Reading an antibody interface on the phage tail tube protein GTA-gp10, one edit at a time

The target is the phage tail tube protein GTA-gp10 from Roseobacteraceae.

Target sequence: MSARRGAIPFEVDGTTFQMRFSVNAMLAYEDKFGENFVGALREMEDKDVPDFKRLRGLFWAGVGPDQISVEEAGELISDVGFSGAVALITQAAQAAFPEAVADKADDQGNAAAGGKPREKAKAST

The binder is an antibody Fv, numbered sequentially along each chain. Starting design: VH: EVQLVESGGGLVQPGGSLRLSCAASGFTFSLYSMVWVRQAPGKGLEWVAFILLDGSKKYYADTMKGRFTISRDNSKNTLYLQMNSLRAEDTAVYYCTRALILNPELEVWGQGTLVTVSS VL: DIQMTQSPSSLSASVGDRVTITCSASSSVYYVYWYQQKPGKSPKPWIYRTSNLHSGVPSRFSGSGSGTDFTLTISSLQPEDFATYYCQHQYNYKWTFGQGTKVEIK

The two are predicted to dock like this:
């Protein structure tokens, strides 16, 4: 089993999963939930108590939209615990964005593939 | 209110050991990564170590690697720094701070605890 | 690893002066973060994501830059602005600070 670059492995009941924020994972999140992926990650970090819908959506996108349903992502979060789920998402986010990126970076050819972005435009929060 | 309180500093001889503690309150400690930063007298800020919110990842500045160990006990809302093989250049005020990755400013700082290493 | 170099290391200025502090990264970075520190106190977050002032920071402060070169500017220095200023960057779980710029009374 080869892990792709930036994949964070975890195990539930002997089954190994991988958490990775590829470009396709980010697009799947945005298509499914209608909100900016980077903004959702920042909101998750800024809140003392996670928004359950956002946490589950980010987890689902990271494990693989083609591998699990959103509801199955919720069950996996219950199995690893909220702190564990946040830790997995945090690690996958750091691997995908080795440094913070600008809001609205998608308009500027964002480095979602792990490179540094081109010159940023002014972002709004 | 969010608070971080460092303790455990003091005078120690070269080659000695010391364990620093940082008591956290006013926030959900297990949802935040933690960082130690130090400042030698009259000098700038220097990052020491990082620990992920669940303790599963730890990173150290190269000059501390192998001598210092960061750890946390989420059930006690406490961060630790075990310092071994202390040298005179480790003399500093040590700050704990909480950290986020996507918002990597160090927003909340403790008051610091002074470690003095001298013979 | 990315190195952050501040210039100058110290400066003397009078109330009302325009002050500019620079921070240079050893390779291109997306954002820098600035802190203010007064003697005997912990650092305070001051400017985030290069140009955004934290709540309570006076509008005489500004931040700018991109790539490797970043600045903090005080348009009209006030008595409460005499402090040391640090730039900072985070990459791959590591925090890197500039060496600091001390702003002193002339």
């Amino acid at each position: 089993m080869s892990a792709r670059r930036g994949a964070i492995p975890f195990e539930v009941d002997g089954t190994t999963f991988q958490m990775r924020f590829s470009v396709n994972a980010m697009l799947a999140y945005e298509d499914k939930f209608g909100e900016n992926f980077v903004g959702a990650l920042r909101e998750m970090e800024d809140k003392d108590v996670p928004d359950f819908k956002r946490l589950r959506g980010l987890f689902w996108a990271g494990v693989g939209p083609d591998q699990i349903s959103v509801e199955e992502a919720g069950e996996l979060i219950s199995d690893v615990g909220f702190s564990g789920a946040v830790a997995l998402i945090t690690q996958a986010a750091q691997a995908a964005f080795p440094e913070a990126v600008a809001d609205k970076a998608d308009d500027q050819g964002n480095a979602a593939a792990g490179g540094k972005p081109r010159e940023k435009a002014k972002a709004s929060t | 209110e969010v608070q971080l309180v460092e303790s455990g500093g003091g005078l120690v001889q070269p080659g000695g050991s010391l364990r620093l503690s940082c008591a956290a309150s006013g926030f959900t400690f297990s949802l935040y990564s933690m960082v130690w930063v130090r400042q030698a007298p009259g000098k700038g800020l220097e990052w020491v170590a990082f620990i992920l919110l669940d303790g599963s990842k730890k990173y150290y500045a190269d000059t501390m690697k192998g001598r210092f160990t960061i750890s946390r006990d989420n059930s006690k809302n406490t961060l630790y720094l075990q310092m071994n093989s202390l040298r005179a250049e480790d003399t500093a005020v040590y700050y704990c701070t909480r950290a986020l990755i996507l918002n990597p400013e160090l927003e909340v700082w403790g008051q610091g605890t002074l470690v003095t290493v001298s013979s | 690893d990315i190195q952050m170099t501040q210039s100058p290391s110290s400066l003397s200025a009078s109330v009302g002066d325009r002050v500019t502090i620079t921070c240079s990264a050893s390779s291109s970075v997306y954002y820098v973060y600035w802190y203010q520190q007064k003697p005997g106190k912990s650092p305070k977050p001051w400017i985030y994501r290069t140009s955004n002032l934290h709540s309570g920071v006076p509008s005489r402060f500004s931040g700018s830059g991109s790539g490797t070169d970043f600045t903090l500017t005080i348009s009209s220095l006030q008595p409460e602005d005499f402090a040391t200023y640090y730039c900072q960057h985070q990459y791959n779980y590591k925090w890197t600070f500039g060496q600091g710029t001390k702003v002193e009374i002339k």

Every structure and every binding change described here came from a structure prediction model; nothing was measured at the bench.

The first round tried light-chain R49H, in CDR-L2. It was predicted to be strongly harmful, so the starting design stayed as the incumbent. R49 had sat close to the target's R42, two positive charges near each other, and with histidine there the model no longer settled on a confident placement. Easing that repulsion might have been expected to help, so the listed contacts don't explain the loss.

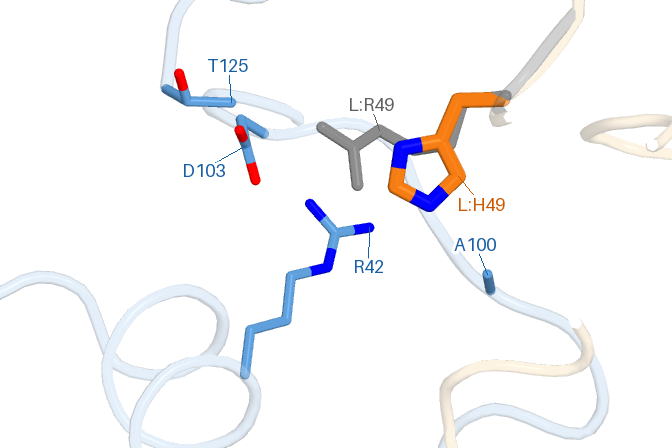
Light-chain R49H laid onto the earlier design's pose, with the old side chain gray, the new one orange and target residues R42, A100, D103 and T125 blue. Dashes in these pictures mark polar contacts in a single prediction; the text follows the consensus of the predictions, so the two can differ.

The next round took light-chain Y30, in CDR-L1, and made it aspartate: Y30D. The edit was predicted to bind worse, and the incumbent held. Y30 had lain against the target's E99 and V101, with its backbone hydrogen-bonded to E99. The variant had no reliable pose. A likely reason is charge: aspartate gives up the aromatic ring and brings a negative group towards a glutamate.

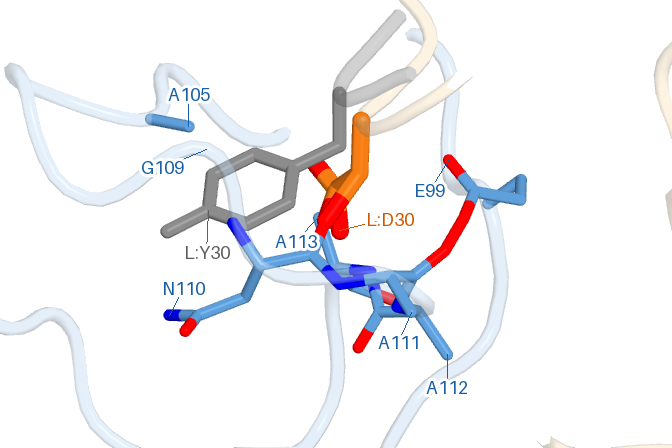
Light-chain Y30D, with target residues E99, A105, G109, N110, A111, A112 and A113.

Then came light-chain Y93S, in CDR-L3. The predicted effect was negative, and the edit was dropped. In the incumbent, Y93 rested its ring against the target's Q94, on a helix. With serine, the model lost confidence in how the two proteins meet. Serine is probably too small to cover Q94 as tyrosine did.

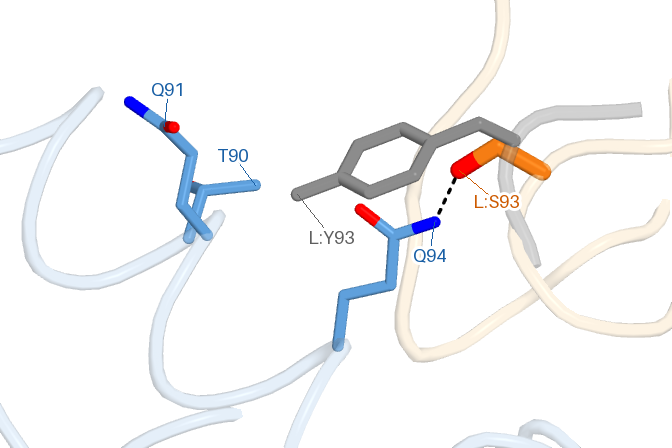
Light-chain Y93S, with target residues T90, Q91 and Q94.

The following round returned to light-chain position 30 with a different replacement, Y30W. This one was predicted to bind much more weakly, and the incumbent was unchanged. The contacts at stake were again those with E99 and V101, and again no trustworthy pose came back. Tryptophan keeps an aromatic ring, so aromaticity alone doesn't seem to be enough here; its extra bulk may be what the site can't take.

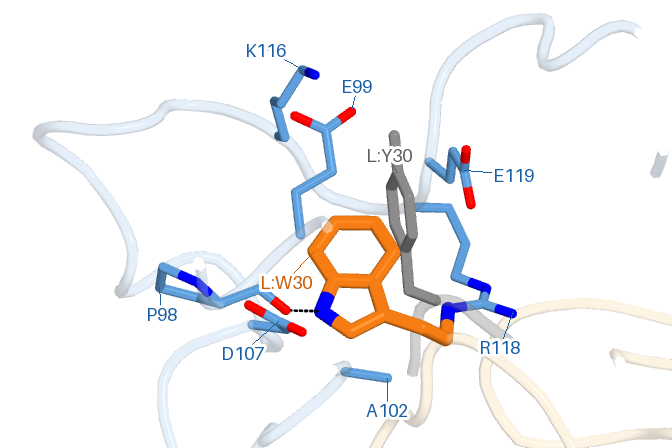
Light-chain Y30W, with target residues P98, E99, A102, D107, K116, R118 and E119.

Two positions away in the same loop, the next edit was light-chain S28W. It was predicted to be neutral, and it wasn't carried forward. S28 had no lasting contact with the target. W28 did find one, against the target's K116, while the modelled pose shifted. The new contact evidently brought no predicted gain, perhaps because a long, charged lysine offers an aromatic ring only a loose partner.

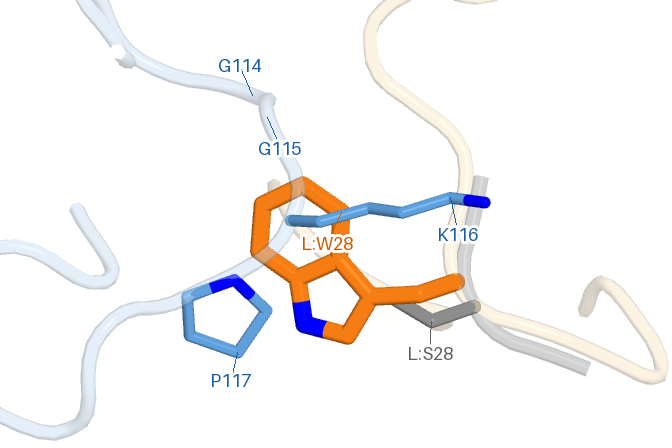
Light-chain S28W, with target residues G114, G115, K116 and P117.

Back in CDR-L3, the next round tested light-chain Q90Y. It was predicted to be beneficial and became the new incumbent. Q90 had made a single hydrogen bond to the target's Q94. Y90 kept a hydrogen bond to Q94 and also lay against both Q94 and E99, with some movement of the pose. The plausible reading is that tyrosine can do both jobs at once: its hydroxyl stays polar while its ring adds contact surface.

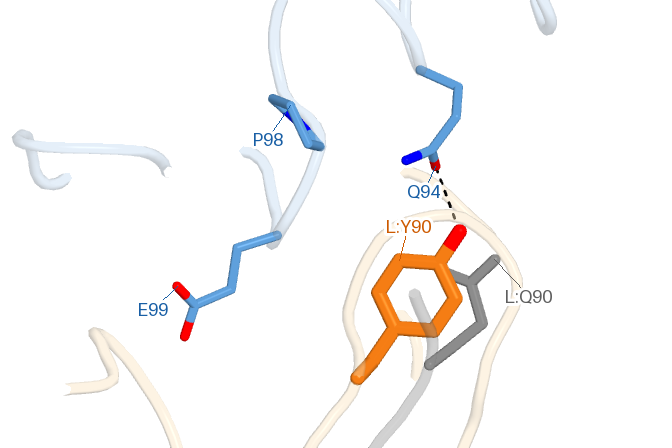
Light-chain Q90Y, with target residues Q94, P98 and E99.

With Y90 in place, light-chain position 93 was tried again, this time as Y93L. The edit was predicted to bind more weakly, and the incumbent stayed. Here the model did give a pose, and L93 still touched Q94. The pose had moved, though, and heavy-chain L31 lost its contact with the target's F82. Leucine is greasy but has no ring and no hydroxyl, which may make it a poorer neighbor for a polar glutamine than tyrosine is.

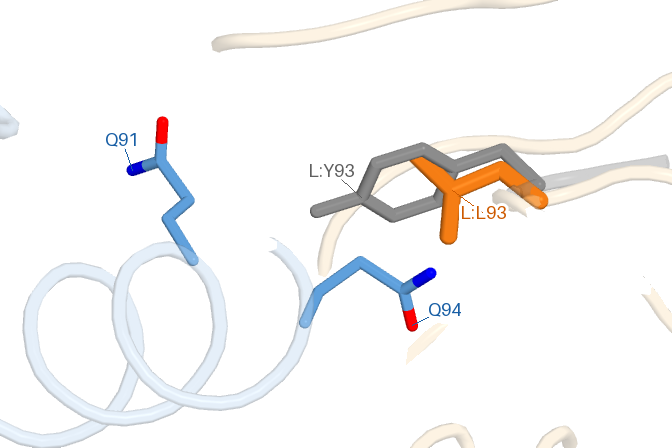
Light-chain Y93L, with target residues Q91 and Q94.

The next round moved to the heavy chain, to CDR-H2, with L52M. The predicted effect was close to nil, and the edit was set aside. L52 had rested against the target's Q91, and M52 did the same. The pose shifted and heavy-chain L31 again let go of F82, without a predicted penalty this time. Leucine and methionine are similar in size and both nonpolar, so a near tie is reasonable.

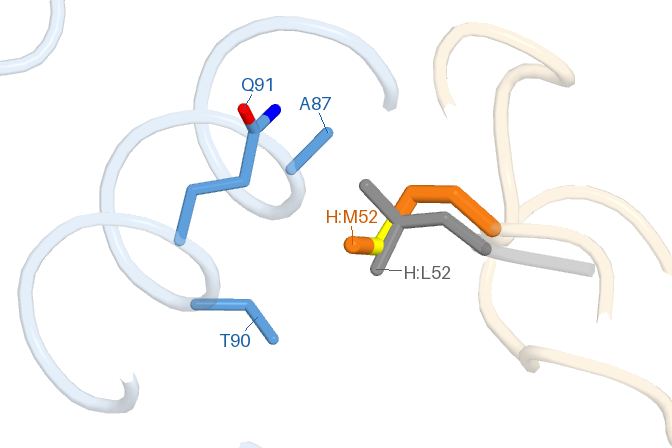
Heavy-chain L52M, with target residues A87, T90 and Q91.

Its neighbor came next: heavy-chain L53F. It was predicted to be severely deleterious, and the incumbent was kept. L53 had nestled against the target's S83, V86 and A87, all small or medium-sized residues along one helix. With phenylalanine, no dependable placement emerged. The aromatic ring is probably too large for the space that leucine filled.

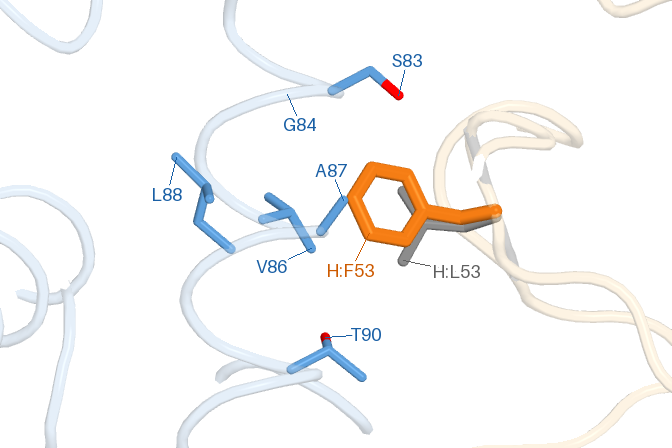
Heavy-chain L53F laid onto the earlier design's pose, with target residues S83, G84, V86, A87, L88 and T90.

Heavy-chain L102F, in CDR-H3, was the following edit. It was predicted to bind better and became the incumbent, joining light-chain Y90. L102 had lain against the target's L41, E45, A93 and V101, with backbone hydrogen bonds to E45 and V101. F102 kept all four of those neighbors and added R42 and T90; its backbone now bonded to R42 and E45 and no longer to V101. A larger nonpolar ring can cover more surface, which may account for the gain, though the whole pose moved too and light-chain R49 came to rest against R42.

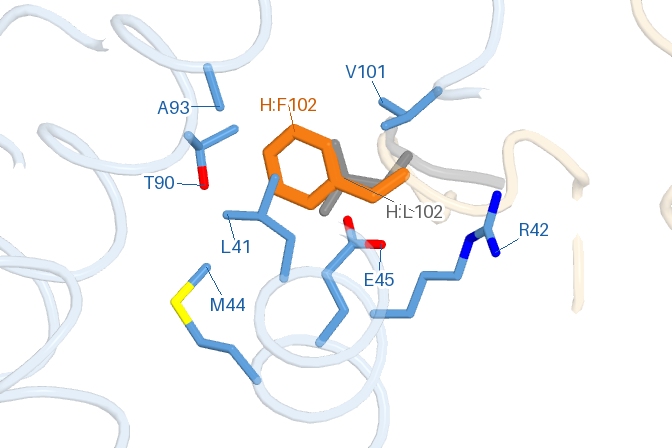
Heavy-chain L102F, with target residues L41, R42, M44, E45, T90, A93 and V101.

The next round turned to CDR-H1 with heavy-chain Y32K. The edit was predicted to be helpful, and it was carried forward as the new incumbent. Y32 had made only glancing contact with the target's E45, D46, K47 and D48. K32 reached in with its side chain and hydrogen-bonded to the backbone of E45 and K47. Three of those four residues are acidic, so a positive charge is a natural fit. Heavy-chain L31, next door, also picked up V49 and V86.

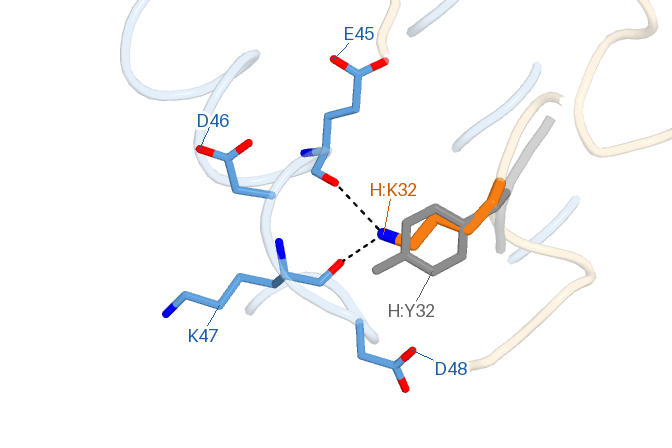
Heavy-chain Y32K, with target residues E45, D46, K47 and D48.

After that came heavy-chain K57L, in CDR-H2. It was predicted to be harmless but no improvement, so K57 stayed. The lysine had lain along the target's Q91, while L57 had no steady contact at all. Losing that touch cost nothing in the prediction, which suggests K57 contributes little.

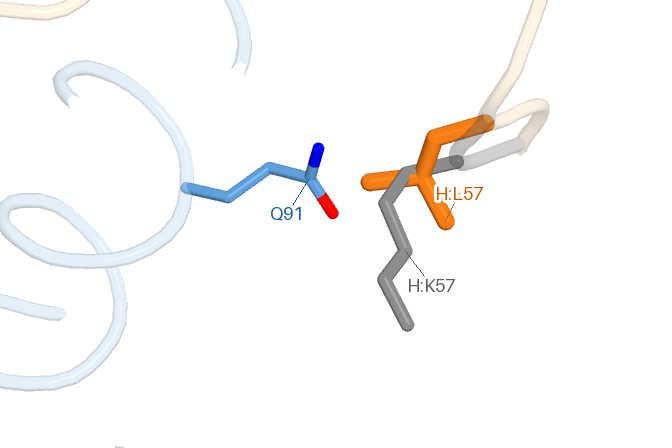
Heavy-chain K57L, with target residue Q91.

Heavy-chain position 53 was then revisited with L53M. This edit was predicted to be about neutral, and the incumbent didn't change. M53 kept V86 and A87 but gave up S83, while heavy-chain D54 moved onto S83 and L31 and L52 gained contacts of their own. Methionine is slim and flexible where phenylalanine is broad and rigid, which may be why this position tolerated one and not the other.

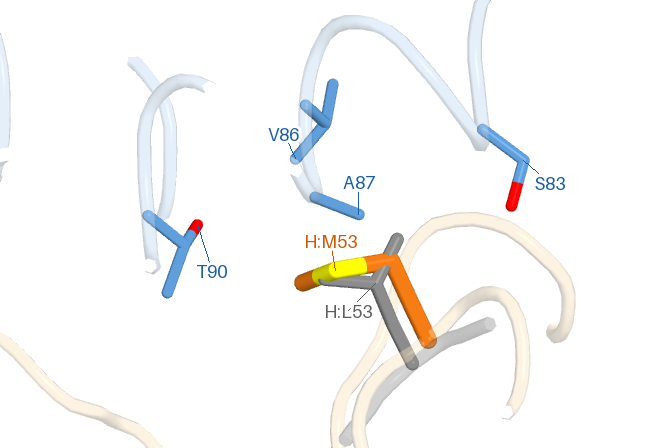
Heavy-chain L53M, with target residues S83, V86, A87 and T90.

The next edit was light-chain S27I, in CDR-L1. It was predicted to make no real difference, and it was left out. Neither S27 nor I27 held any steady contact with the target. With nothing nearby to meet, a change from polar to greasy had little to act on.

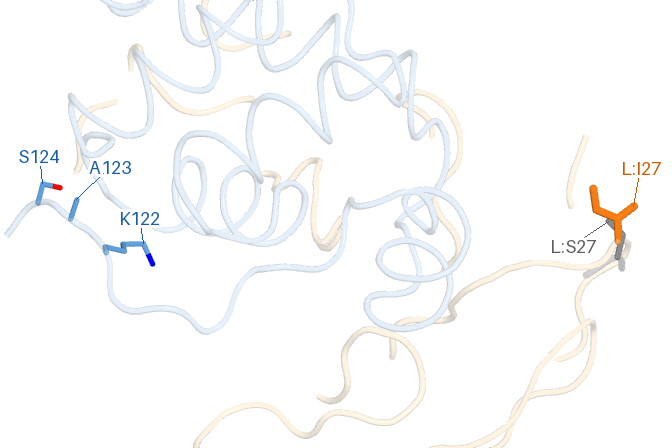
Light-chain S27I, with target residues K122, A123 and S124.

Heavy-chain D54N, in CDR-H2, followed. The prediction was again roughly even, and the incumbent remained. D54 had rested against the target's A87, and N54 did too. The pose shifted, and light-chain Y30 gained a contact with V101. The two side chains are nearly the same size, and alanine has no charge to respond to the difference between them.

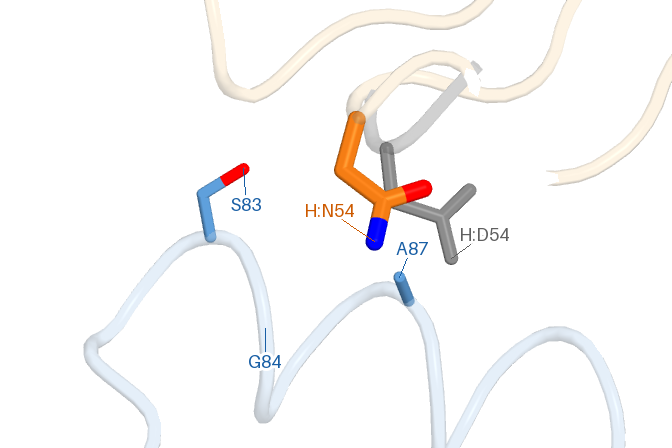
Heavy-chain D54N, with target residues S83, G84 and A87.

The following round put leucine back at heavy-chain position 102: F102L, now with K32 present. It was predicted to be neutral, and phenylalanine was retained. L102 lost R42 and T90 but recovered its backbone pairing with V101, and in the shifted pose heavy-chain N103 and light-chain N92 each gained a hydrogen bond to the target. Those gains may have offset the smaller side chain. The result also tempers the earlier round: the benefit of phenylalanine seems to depend on what surrounds it.

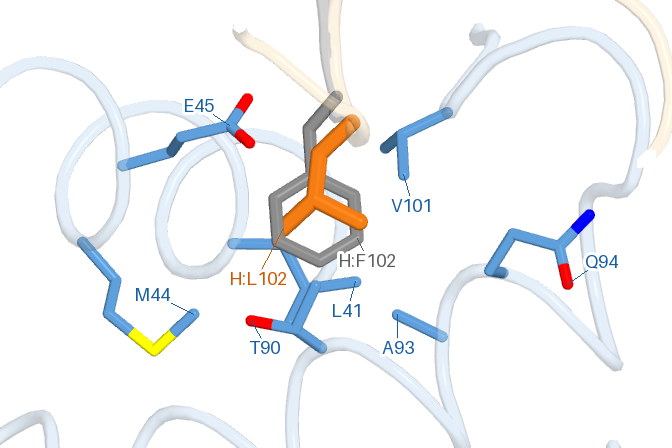
Heavy-chain F102L, with the old binder laid onto the new pose and target residues L41, M44, E45, T90, A93, Q94 and V101.

Then heavy-chain L31I, in CDR-H1, was tried. It was predicted to bind about as well as the incumbent, which was kept. L31 had touched V49, S83 and V86; I31 touched V49 and P50. Around it, heavy-chain T28 exchanged its hydrogen bonds to D48 for a backbone pairing with the same residue, and light-chain Y31 lost A100. Both side chains are nonpolar and equal in size, so the swap may simply have traded one set of greasy neighbors for another.

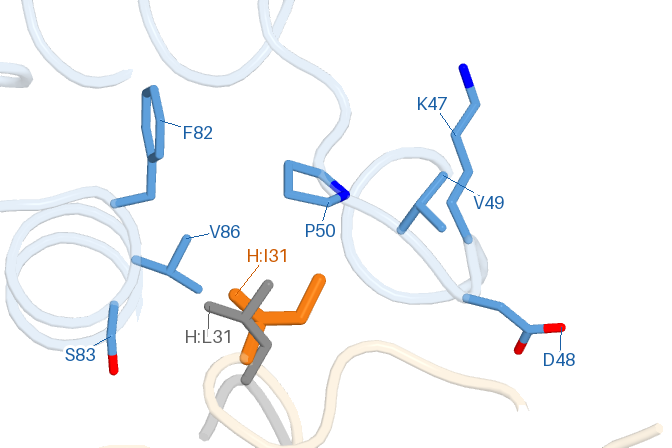
Heavy-chain L31I, with target residues K47, D48, V49, P50, F82, S83 and V86.

That was the last round. The best design overall carries three edits, light-chain Q90Y with heavy-chain L102F and Y32K, and is predicted to bind much better than the starting design. Final design: VH: EVQLVESGGGLVQPGGSLRLSCAASGFTFSLKSMVWVRQAPGKGLEWVAFILLDGSKKYYADTMKGRFTISRDNSKNTLYLQMNSLRAEDTAVYYCTRALIFNPELEVWGQGTLVTVSS VL: DIQMTQSPSSLSASVGDRVTITCSASSSVYYVYWYQQKPGKSPKPWIYRTSNLHSGVPSRFSGSGSGTDFTLTISSLQPEDFATYYCQHYYNYKWTFGQGTKVEIK

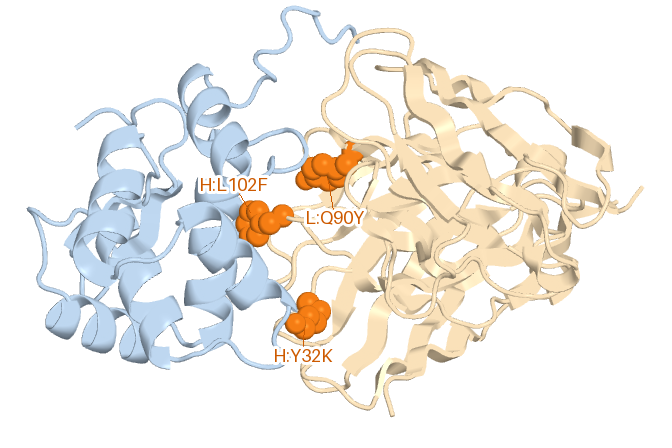
The whole final complex, target pale blue and binder pale orange, with the side chains that differ from the start as orange spheres.

So what does this target want from a binder? The predictions favor two groups of positions. On the light chain, they favor tyrosine at 30, where both an acidic and a larger aromatic replacement failed, and tyrosine at 93, where serine and leucine both fell short beside Q94. Tyrosine at 90 is favored over glutamine, pairing a hydrogen bond to Q94 with ring contact. R49 is best left alone: histidine was strongly disfavored, and in the final model the arginine forms a salt bridge with D103, which may be part of the reason.

On the heavy chain, the predictions favor lysine at 32, facing the acidic stretch around E45 to D48. Position 53 wants a slim nonpolar side chain against S83, V86 and A87; leucine and methionine serve, phenylalanine does not. Position 102 wants a sizeable nonpolar side chain among L41, E45 and A93. Phenylalanine helped there once, but leucine later matched it, so that preference is soft.

Other positions look forgiving, at least for the swaps tried: heavy-chain 31, 52, 54 and 57, and light-chain 27 and 28. The things to avoid are extra bulk at light-chain 30 or heavy-chain 53, a negative charge near E99, and the loss of the ring at light-chain 93. A new contact isn't automatically a gain, as light-chain W28 showed, and whether any of these designs truly binds remains to be tested.